# Swapping nanobody residues against an archaeal ArsR-type protein

The target is an archaeal protein containing an ArsR-type helix-turn-helix domain. The site is mostly helical, bordered by strands and loops, and mixes hydrophobic and charged side chains.

Target sequence: MNGQVEDVNTKRAYMYDVEAVKVFSLMYNLFGPSIEMKVIRALCVKGSCSLRGLAKSVDIHHTNLAKYIARMSELGIIEWEQVGRTKVIRISSEYAFLKRLFTR

Starting nanobody: QVQLVESGGGLVQAGGSLRLSCAASRRTSGINAMAWFRQAPGKEREFVAKILLLVGYATYGDSVKGRFTISRDNAEYLVYLQMDSLKPEDTAVYYCAASLPGRDSASPGGAAYWGQGTQVTVSS

Predicted complex (target, then binder):
Amino acid sequence: MNGQVEDVNTKRAYMYDVEAVKVFSLMYNLFGPSIEMKVIRALCVKGSCSLRGLAKSVDIHHTNLAKYIARMSELGIIEWEQVGRTKVIRISSEYAFLKRLFTR
Amino acid sequence: QVQLVESGGGLVQAGGSLRLSCAASRRTSGINAMAWFRQAPGKEREFVAKILLLVGYATYGDSVKGRFTISRDNAEYLVYLQMDSLKPEDTAVYYCAASLPGRDSASPGGAAYWGQGTQVTVSS
Repeated sequence: MNGQVEDVNTKRAYMYDVEAVKVFSLMYNLFGPSIEMKVIRALCVKGSCSLRGLAKSVDIHHTNLAKYIARMSELGIIEWEQVGRTKVIRISSEYAFLKRLFTR
Repeated sequence: QVQLVESGGGLVQAGGSLRLSCAASRRTSGINAMAWFRQAPGKEREFVAKILLLVGYATYGDSVKGRFTISRDNAEYLVYLQMDSLKPEDTAVYYCAASLPGRDSASPGGAAYWGQGTQVTVSS
């Protein structure tokens, strides 16, 4: 295969997502390798998640995760809504473009 | 009671610059974004720029990209709009807005708080 053609197309796709990379990096500088970044990554991959499902994904008890979700919601990074008995969590619409880093 | 106060408007010649400021009259918890909108006579209110306060990330309307810069003070509830290379088409009342989480900060309907506006007039 022609590696230059694949490299150019890959670089062009990556360049079009430059803003998503920049914002994700700014968040990483803010939070570091932390539960918050694991939550952001998980929600970007899954779209939405129950509190218990998210707690499993980031490997922490759901009662501890609830504290992170409350803070991150106050910061405007995530949103949640009660759907029946389940709290459904998703990345905020303001940051939804970050999902492009994790989808193809 | 929370109010946003704009300042820095005025009359300027085409090609000139102005810097607008927007300050909250008091700190408001929960604001996650601040934005500028503008409204010219006979037109709908138009998105100009916004900044996500947590990370300082700015986005712009197509008509002002490359000419306008939004920034924030370290206090996070004070924002500026630096307007360079001004054109007569930039003449409008400029409004500061602030939004709460879960809102579209680039839409007028997403604003929780509005300023009263400051006039910018660009003469040819």

Every structure and binding change here comes from computation, and none is measured. Numbering runs sequentially along each chain, without an antibody scheme. Each mutant carries swaps in the nanobody's binding loops (CDRs) and is made from, and compared with, the current lead.

## What do asparagine 32 to glycine, glycine 102 to tyrosine and arginine 103 to proline do?

Predicted affinity increases, and this mutant becomes the current lead. In CDR3, Gly102 only grazed target Glu79, whereas Tyr102 rests against target Tyr16 and Phe97 and hydrogen-bonds to Glu19. Pro103 also meets target Tyr16, while Gly32 in CDR1 stays in light contact.

The nanobody shifts, gaining a backbone hydrogen bond from its Gly30 to target Glu74 but losing its Lys50 salt bridge to target Glu94. The added packing may help, though no swap can be credited alone.

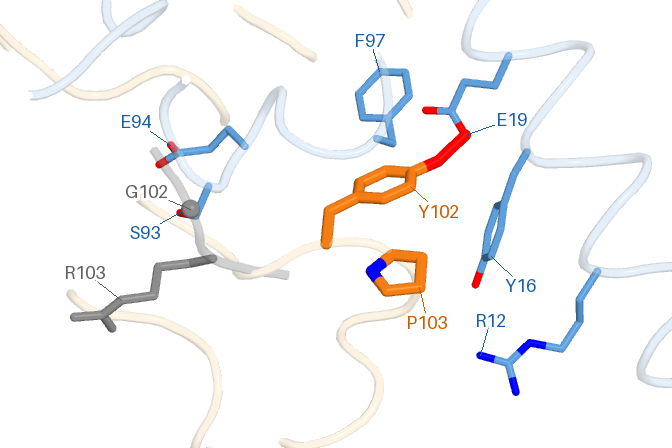
Glycine 102 to tyrosine and arginine 103 to proline near target Tyr16, Glu19 and Phe97, with old side chains gray, new ones orange and target residues blue. Throughout, dashed lines are the polar contacts of just the one model drawn; the text counts only contacts that most of the models share.

## What about glycine 32 to isoleucine, leucine 54 to serine and proline 103 to phenylalanine?

The mutant is predicted to bind far worse, and no reliable pose emerges. In the current lead, CDR2's Leu54 sits on a hydrophobic patch of target Leu30, Phe31, Leu75 and Ile77. Small, polar serine would probably cover it poorly, but the other swaps may contribute.

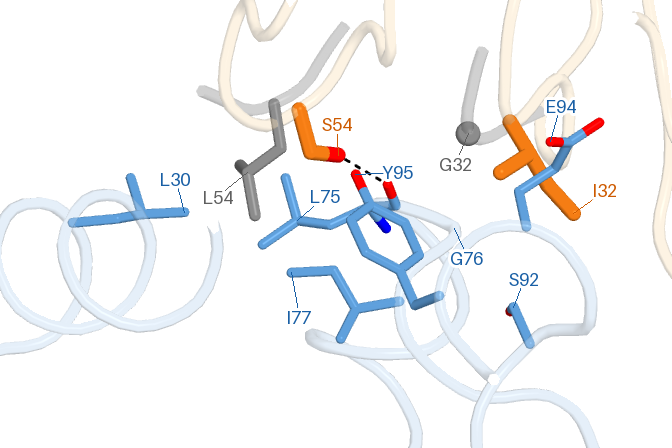
Leucine 54 to serine and glycine 32 to isoleucine near target Leu30, Leu75 and Glu94.

## How do isoleucine 31 to methionine, leucine 54 to methionine and tyrosine 57 to lysine fare?

They are expected to hurt badly, and the model cannot place the nanobody with confidence. Its Ile31 had little contact, but Leu54 covered the hydrophobic patch and Tyr57 lay along target Glu19, Lys22, Val23 and Leu26. Replacing that broad ring with a flexible, charged chain plausibly costs packing.

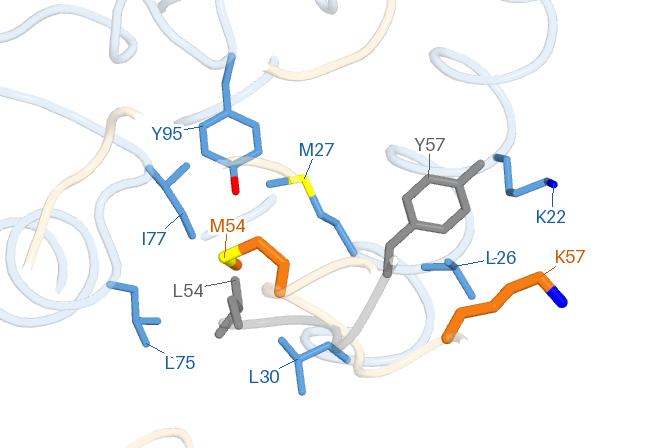
Leucine 54 to methionine and tyrosine 57 to lysine near target Lys22, Leu26 and Leu30.

## What follows from glycine 30 to histidine and leucine 100 to aspartate?

Predicted affinity is essentially unchanged, so the current lead stays. His30 keeps the backbone bond to target Glu74 and adds packing there and on Ser73. Asp100 gives up leucine's faint contacts, and the nanobody's Tyr102 stops packing on target Tyr16 and Phe97. Gains and losses may cancel.

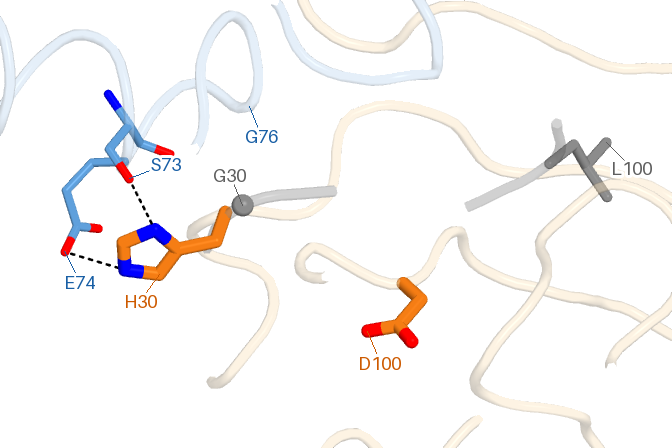
Glycine 30 to histidine and leucine 100 to aspartate, with target Ser73, Glu74 and Gly76.

## What do glycine 30 to asparagine and tyrosine 102 to isoleucine change?

This mutant underperforms in silico. Asn30 lacks the backbone bond to target Glu74. Ile102 merely brushes target Glu79, giving up tyrosine's aromatic packing and hydrogen bond. The nanobody's Lys50 regains its salt bridge, apparently too little compensation.

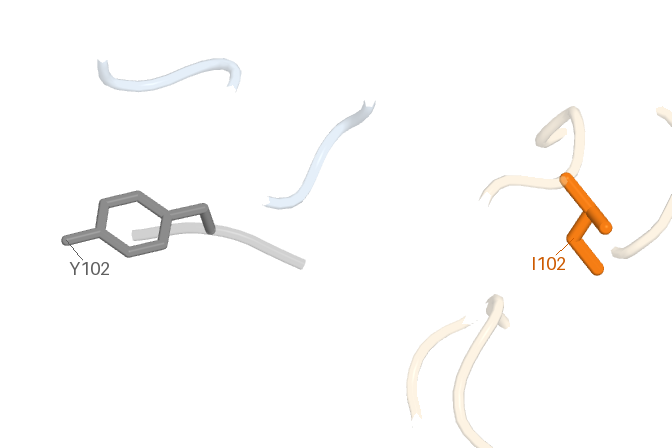
Tyrosine 102 to isoleucine, with no target residue near enough to draw.

## How do leucine 54 to isoleucine and proline 103 to phenylalanine compare?

Predicted binding holds about level, and neither swap is kept. Ile54, branched nearer the backbone, packs on target Leu75 and Ile77 but no longer on Leu30 or Phe31. Phe103 trades target Tyr16 for a backbone hydrogen bond to Ser93. The nanobody's Pro101 and Tyr102 now meet target Glu79, and Lys50's salt bridge returns, perhaps offsetting the lost packing.

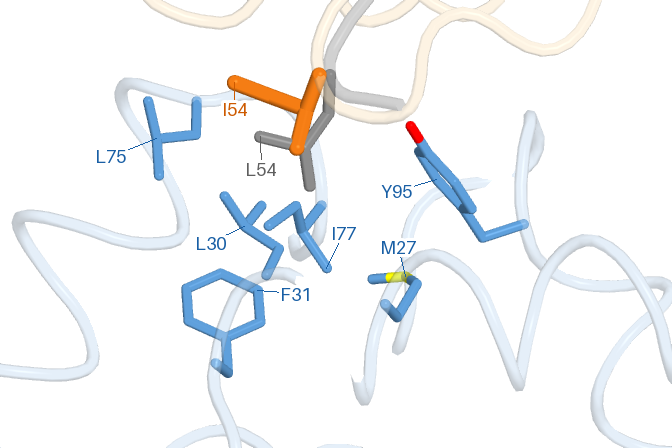
Leucine 54 to isoleucine beside target Leu30, Phe31, Leu75 and Ile77.

## What happens with tyrosine 102 to methionine and proline 103 to arginine?

The pair is expected to help and becomes the current lead. Both positions leave target Tyr16: Met102 lies against target Glu79, while Arg103 hydrogen-bonds to target Ser73 and packs on Trp80. The salt bridge from nanobody Lys50 to target Glu94 also forms. These long, flexible side chains may suit the target's strand region.

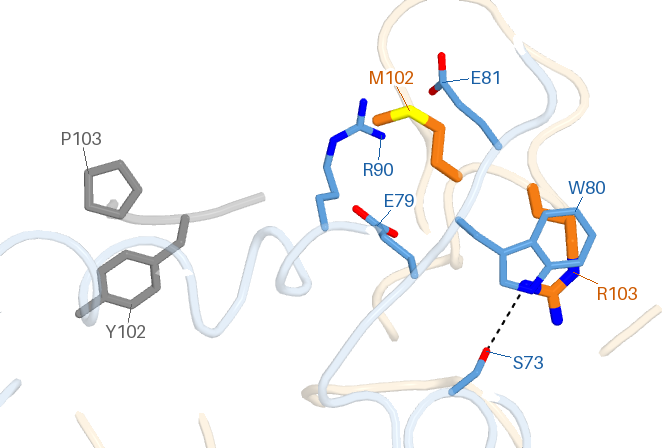
Tyrosine 102 to methionine and proline 103 to arginine near target Ser73, Glu79 and Trp80.

## What about leucine 54 to arginine and arginine 103 to tyrosine?

Predicted affinity decreases sharply. Arg54 packs on target Leu75 and hydrogen-bonds to its backbone, but abandons Leu30, Phe31 and Ile77. Tyr103 loses arginine's contacts with target Ser73 and Trp80. A charge at the hydrophobic patch is a likely liability, even with nanobody Ser99 gaining a hydrogen bond to target Glu94.

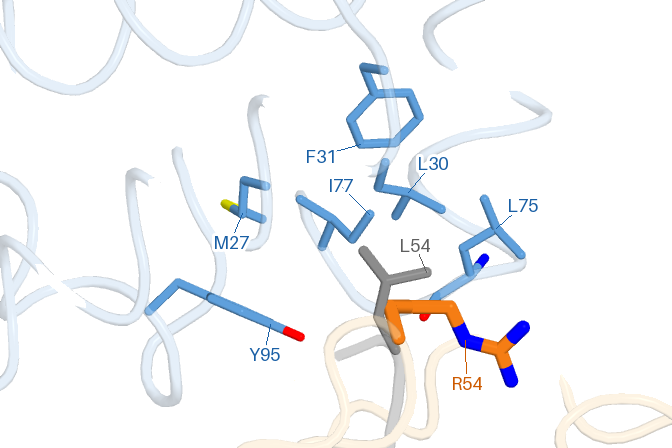
Leucine 54 to arginine beside target Leu30, Phe31 and Leu75.

## How do glycine 32 to proline, arginine 103 to serine and aspartate 104 to asparagine fare?

The mutant outperforms the current lead in silico and replaces it. Where Gly32 only skimmed the surface, Pro32 presses against target Gly76 and Glu94, and its ring may stiffen CDR1.

Ser103 gives up arginine's contacts, and position 104 has no lasting contact before or after. Removing aspartate's charge might ease repulsion from this glutamate-rich site, but the three effects cannot be separated.

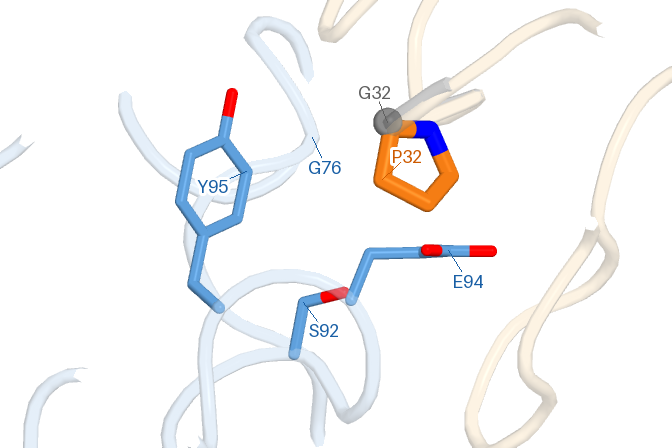
Glycine 32 to proline near target Gly76, Glu94 and Tyr95.

## What do glycine 30 to glutamine and leucine 54 to valine do?

Much weaker binding is predicted, and the pose shifts. Gln30 loses the backbone bond to target Glu74. The shorter Val54 keeps target Leu75 but exchanges Leu30 and Phe31 for Ile77 and Tyr95. Disturbing two anchors together may explain the large drop.

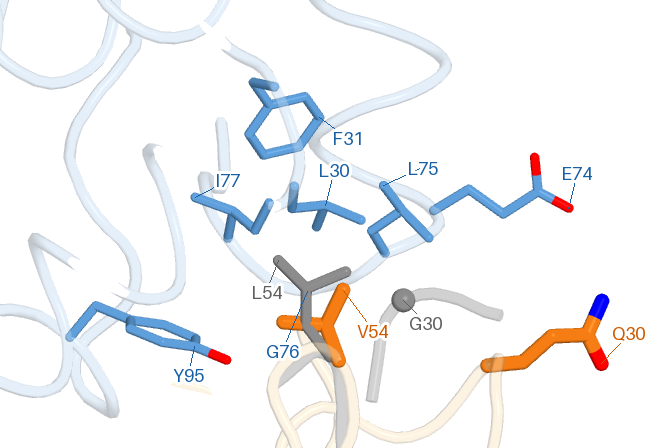
Leucine 54 to valine and glycine 30 to glutamine near target Leu30, Phe31 and Glu74.

## What follows from leucine 54 to lysine and methionine 102 to glycine?

These swaps are expected to hurt. Lys54 still lies on target Leu30 and Leu75 and adds Ile77, but misses Phe31 and brings charge to a greasy surface. Gly102 retains a backbone hydrogen bond to target Glu79, yet loses methionine's packing on Glu79, Glu81 and Arg90. Either change could be responsible.

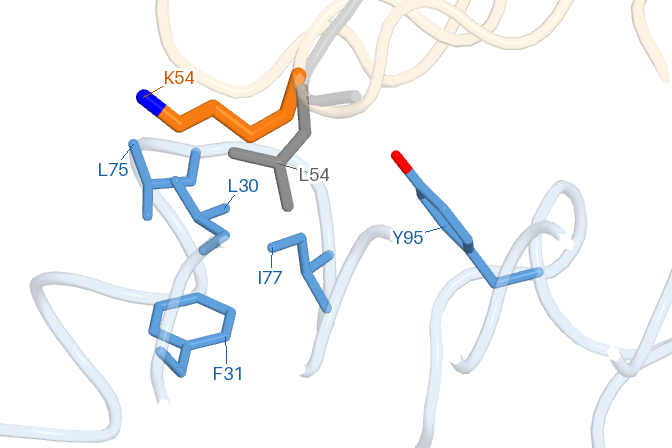
Leucine 54 to lysine beside target Leu30, Phe31, Leu75 and Ile77.

## How do glycine 30 to histidine, serine 99 to asparagine and serine 105 to arginine compare?

The mutant is predicted to bind worse. This time His30 loses the backbone bond to target Glu74, so histidine's fit seems to depend on context. In CDR3, Asn99 replaces serine's packing on target Glu94 with a hydrogen bond, and Arg105, like the serine before it, finds no stable partner.

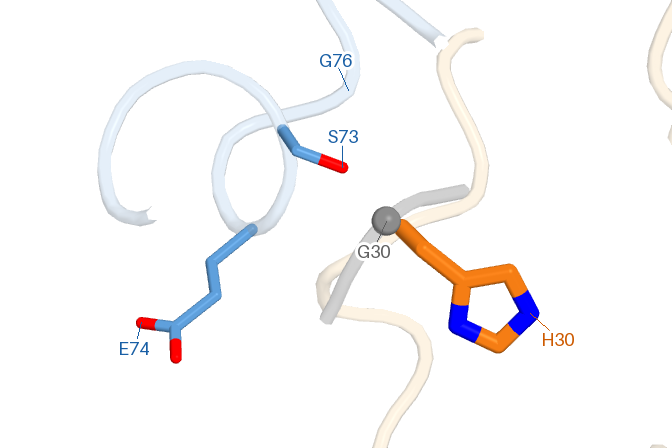
Glycine 30 to histidine near target Ser73, Glu74 and Gly76.

## What about glycine 30 to lysine, serine 99 to lysine and serine 105 to arginine?

Predicted affinity decreases steeply. Lys30 keeps the backbone bond and packs on target Glu74 and Leu75, but Lys99 hardly reaches target Glu94. Arg105 forms a salt bridge with target Glu79 while approaching the like-charged Arg90, and nanobody Met102 loses its packing on that glutamate. The new charges may disrupt more than they add.

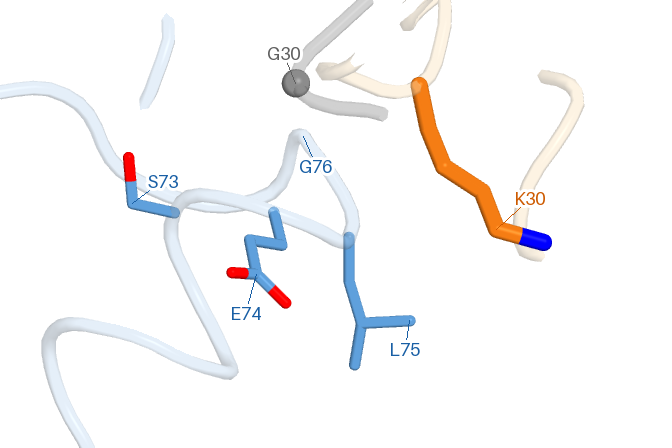
Glycine 30 to lysine near target Glu74 and Leu75.

## What do isoleucine 31 to glutamine and valine 55 to leucine change?

The pair underperforms in silico. Gln31 remains peripheral, as isoleucine was. Leu55 keeps valine's contacts with target Leu26 and Met27 and adds Tyr95, but nanobody Leu52 loses target Phe97. The extra bulk may unsettle neighboring CDR2 packing.

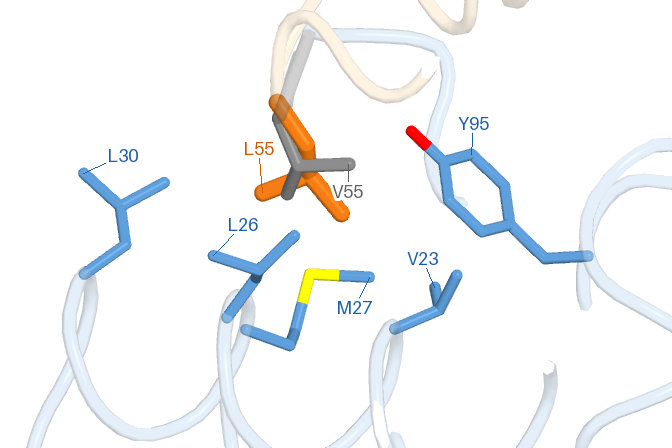
Valine 55 to leucine near target Leu26, Met27 and Tyr95.

## What happens with serine 29 to aspartate, serine 99 to tyrosine and serine 103 to arginine?

Predicted affinity decreases. Tyr99 packs on target Glu94 as serine did, Arg103 recovers target Trp80, and nanobody Pro32 gains target Tyr95. Asp29, like serine, only grazes target Glu74, though it could repel that acid. The contacts do not clearly explain the decline.

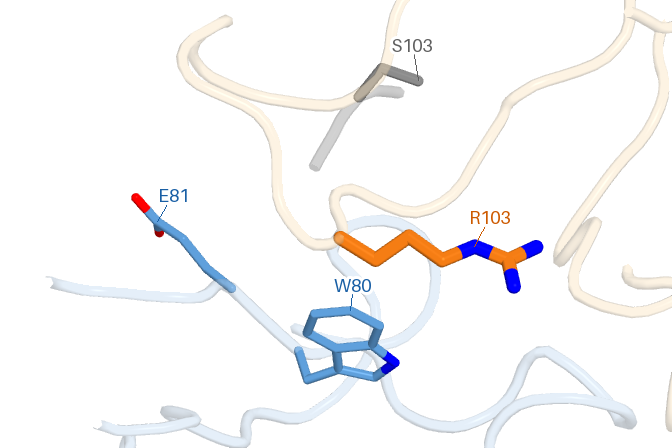
Serine 103 to arginine near target Trp80 and Glu81.

## How do serine 29 to tyrosine, leucine 52 to aspartate and tyrosine 57 to glycine fare?

They are expected to hurt severely, leaving no trustworthy pose. The nanobody's Ser29 was peripheral, but Leu52 nestled against target Val23, Tyr95 and Phe97, an unwelcoming place for aspartate. Glycine also removes Tyr57's entire ring. Lost CDR2 packing is the likely cause.

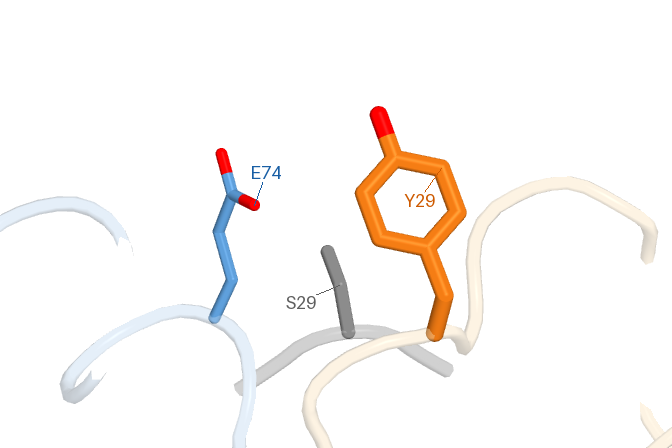
Serine 29 to tyrosine beside target Glu74, laid onto the current lead's pose.

## What the target wants from a binder

The best design is the mutant that introduced Pro32. It differs from the start at Pro32, Met102, Ser103 and Asn104, has a confidently modelled interface, and is predicted to bind far better.

Final nanobody: QVQLVESGGGLVQAGGSLRLSCAASRRTSGIPAMAWFRQAPGKEREFVAKILLLVGYATYGDSVKGRFTISRDNAEYLVYLQMDSLKPEDTAVYYCAASLPMSNSASPGGAAYWGQGTQVTVSS

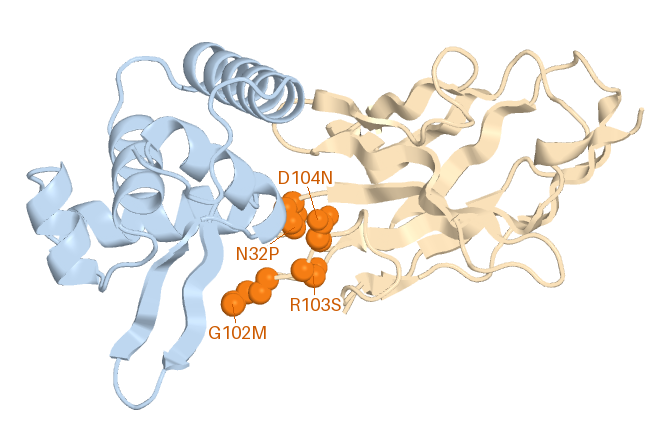
The final complex, with the target pale blue, the nanobody pale orange and side chains that differ from the start as orange spheres.

The predictions favor a hydrophobic CDR2, with Leu52 on target Val23, Tyr95 and Phe97, and Leu54 on target Leu30, Phe31 and Leu75. Compact Val55 covers target Leu26 and Met27, and aromatic Tyr57 lies along the same helix.

Around this core, they favor the nanobody's Gly30 for its backbone bond to target Glu74, and a long, nonpolar Met102 across target Glu79, Glu81 and Arg90. Target Glu94 takes a salt bridge from nanobody Lys50 and close packing from the small Pro32, Ala33 and Ser99. Binder positions 103 and 104 need no direct contact.

The predictions disfavor charged or very small replacements at binder positions 52, 54 and 57, larger residues at 99, and added positive charge as a way to reach the target's glutamates. Because every mutant combines swaps, these preferences remain inferences.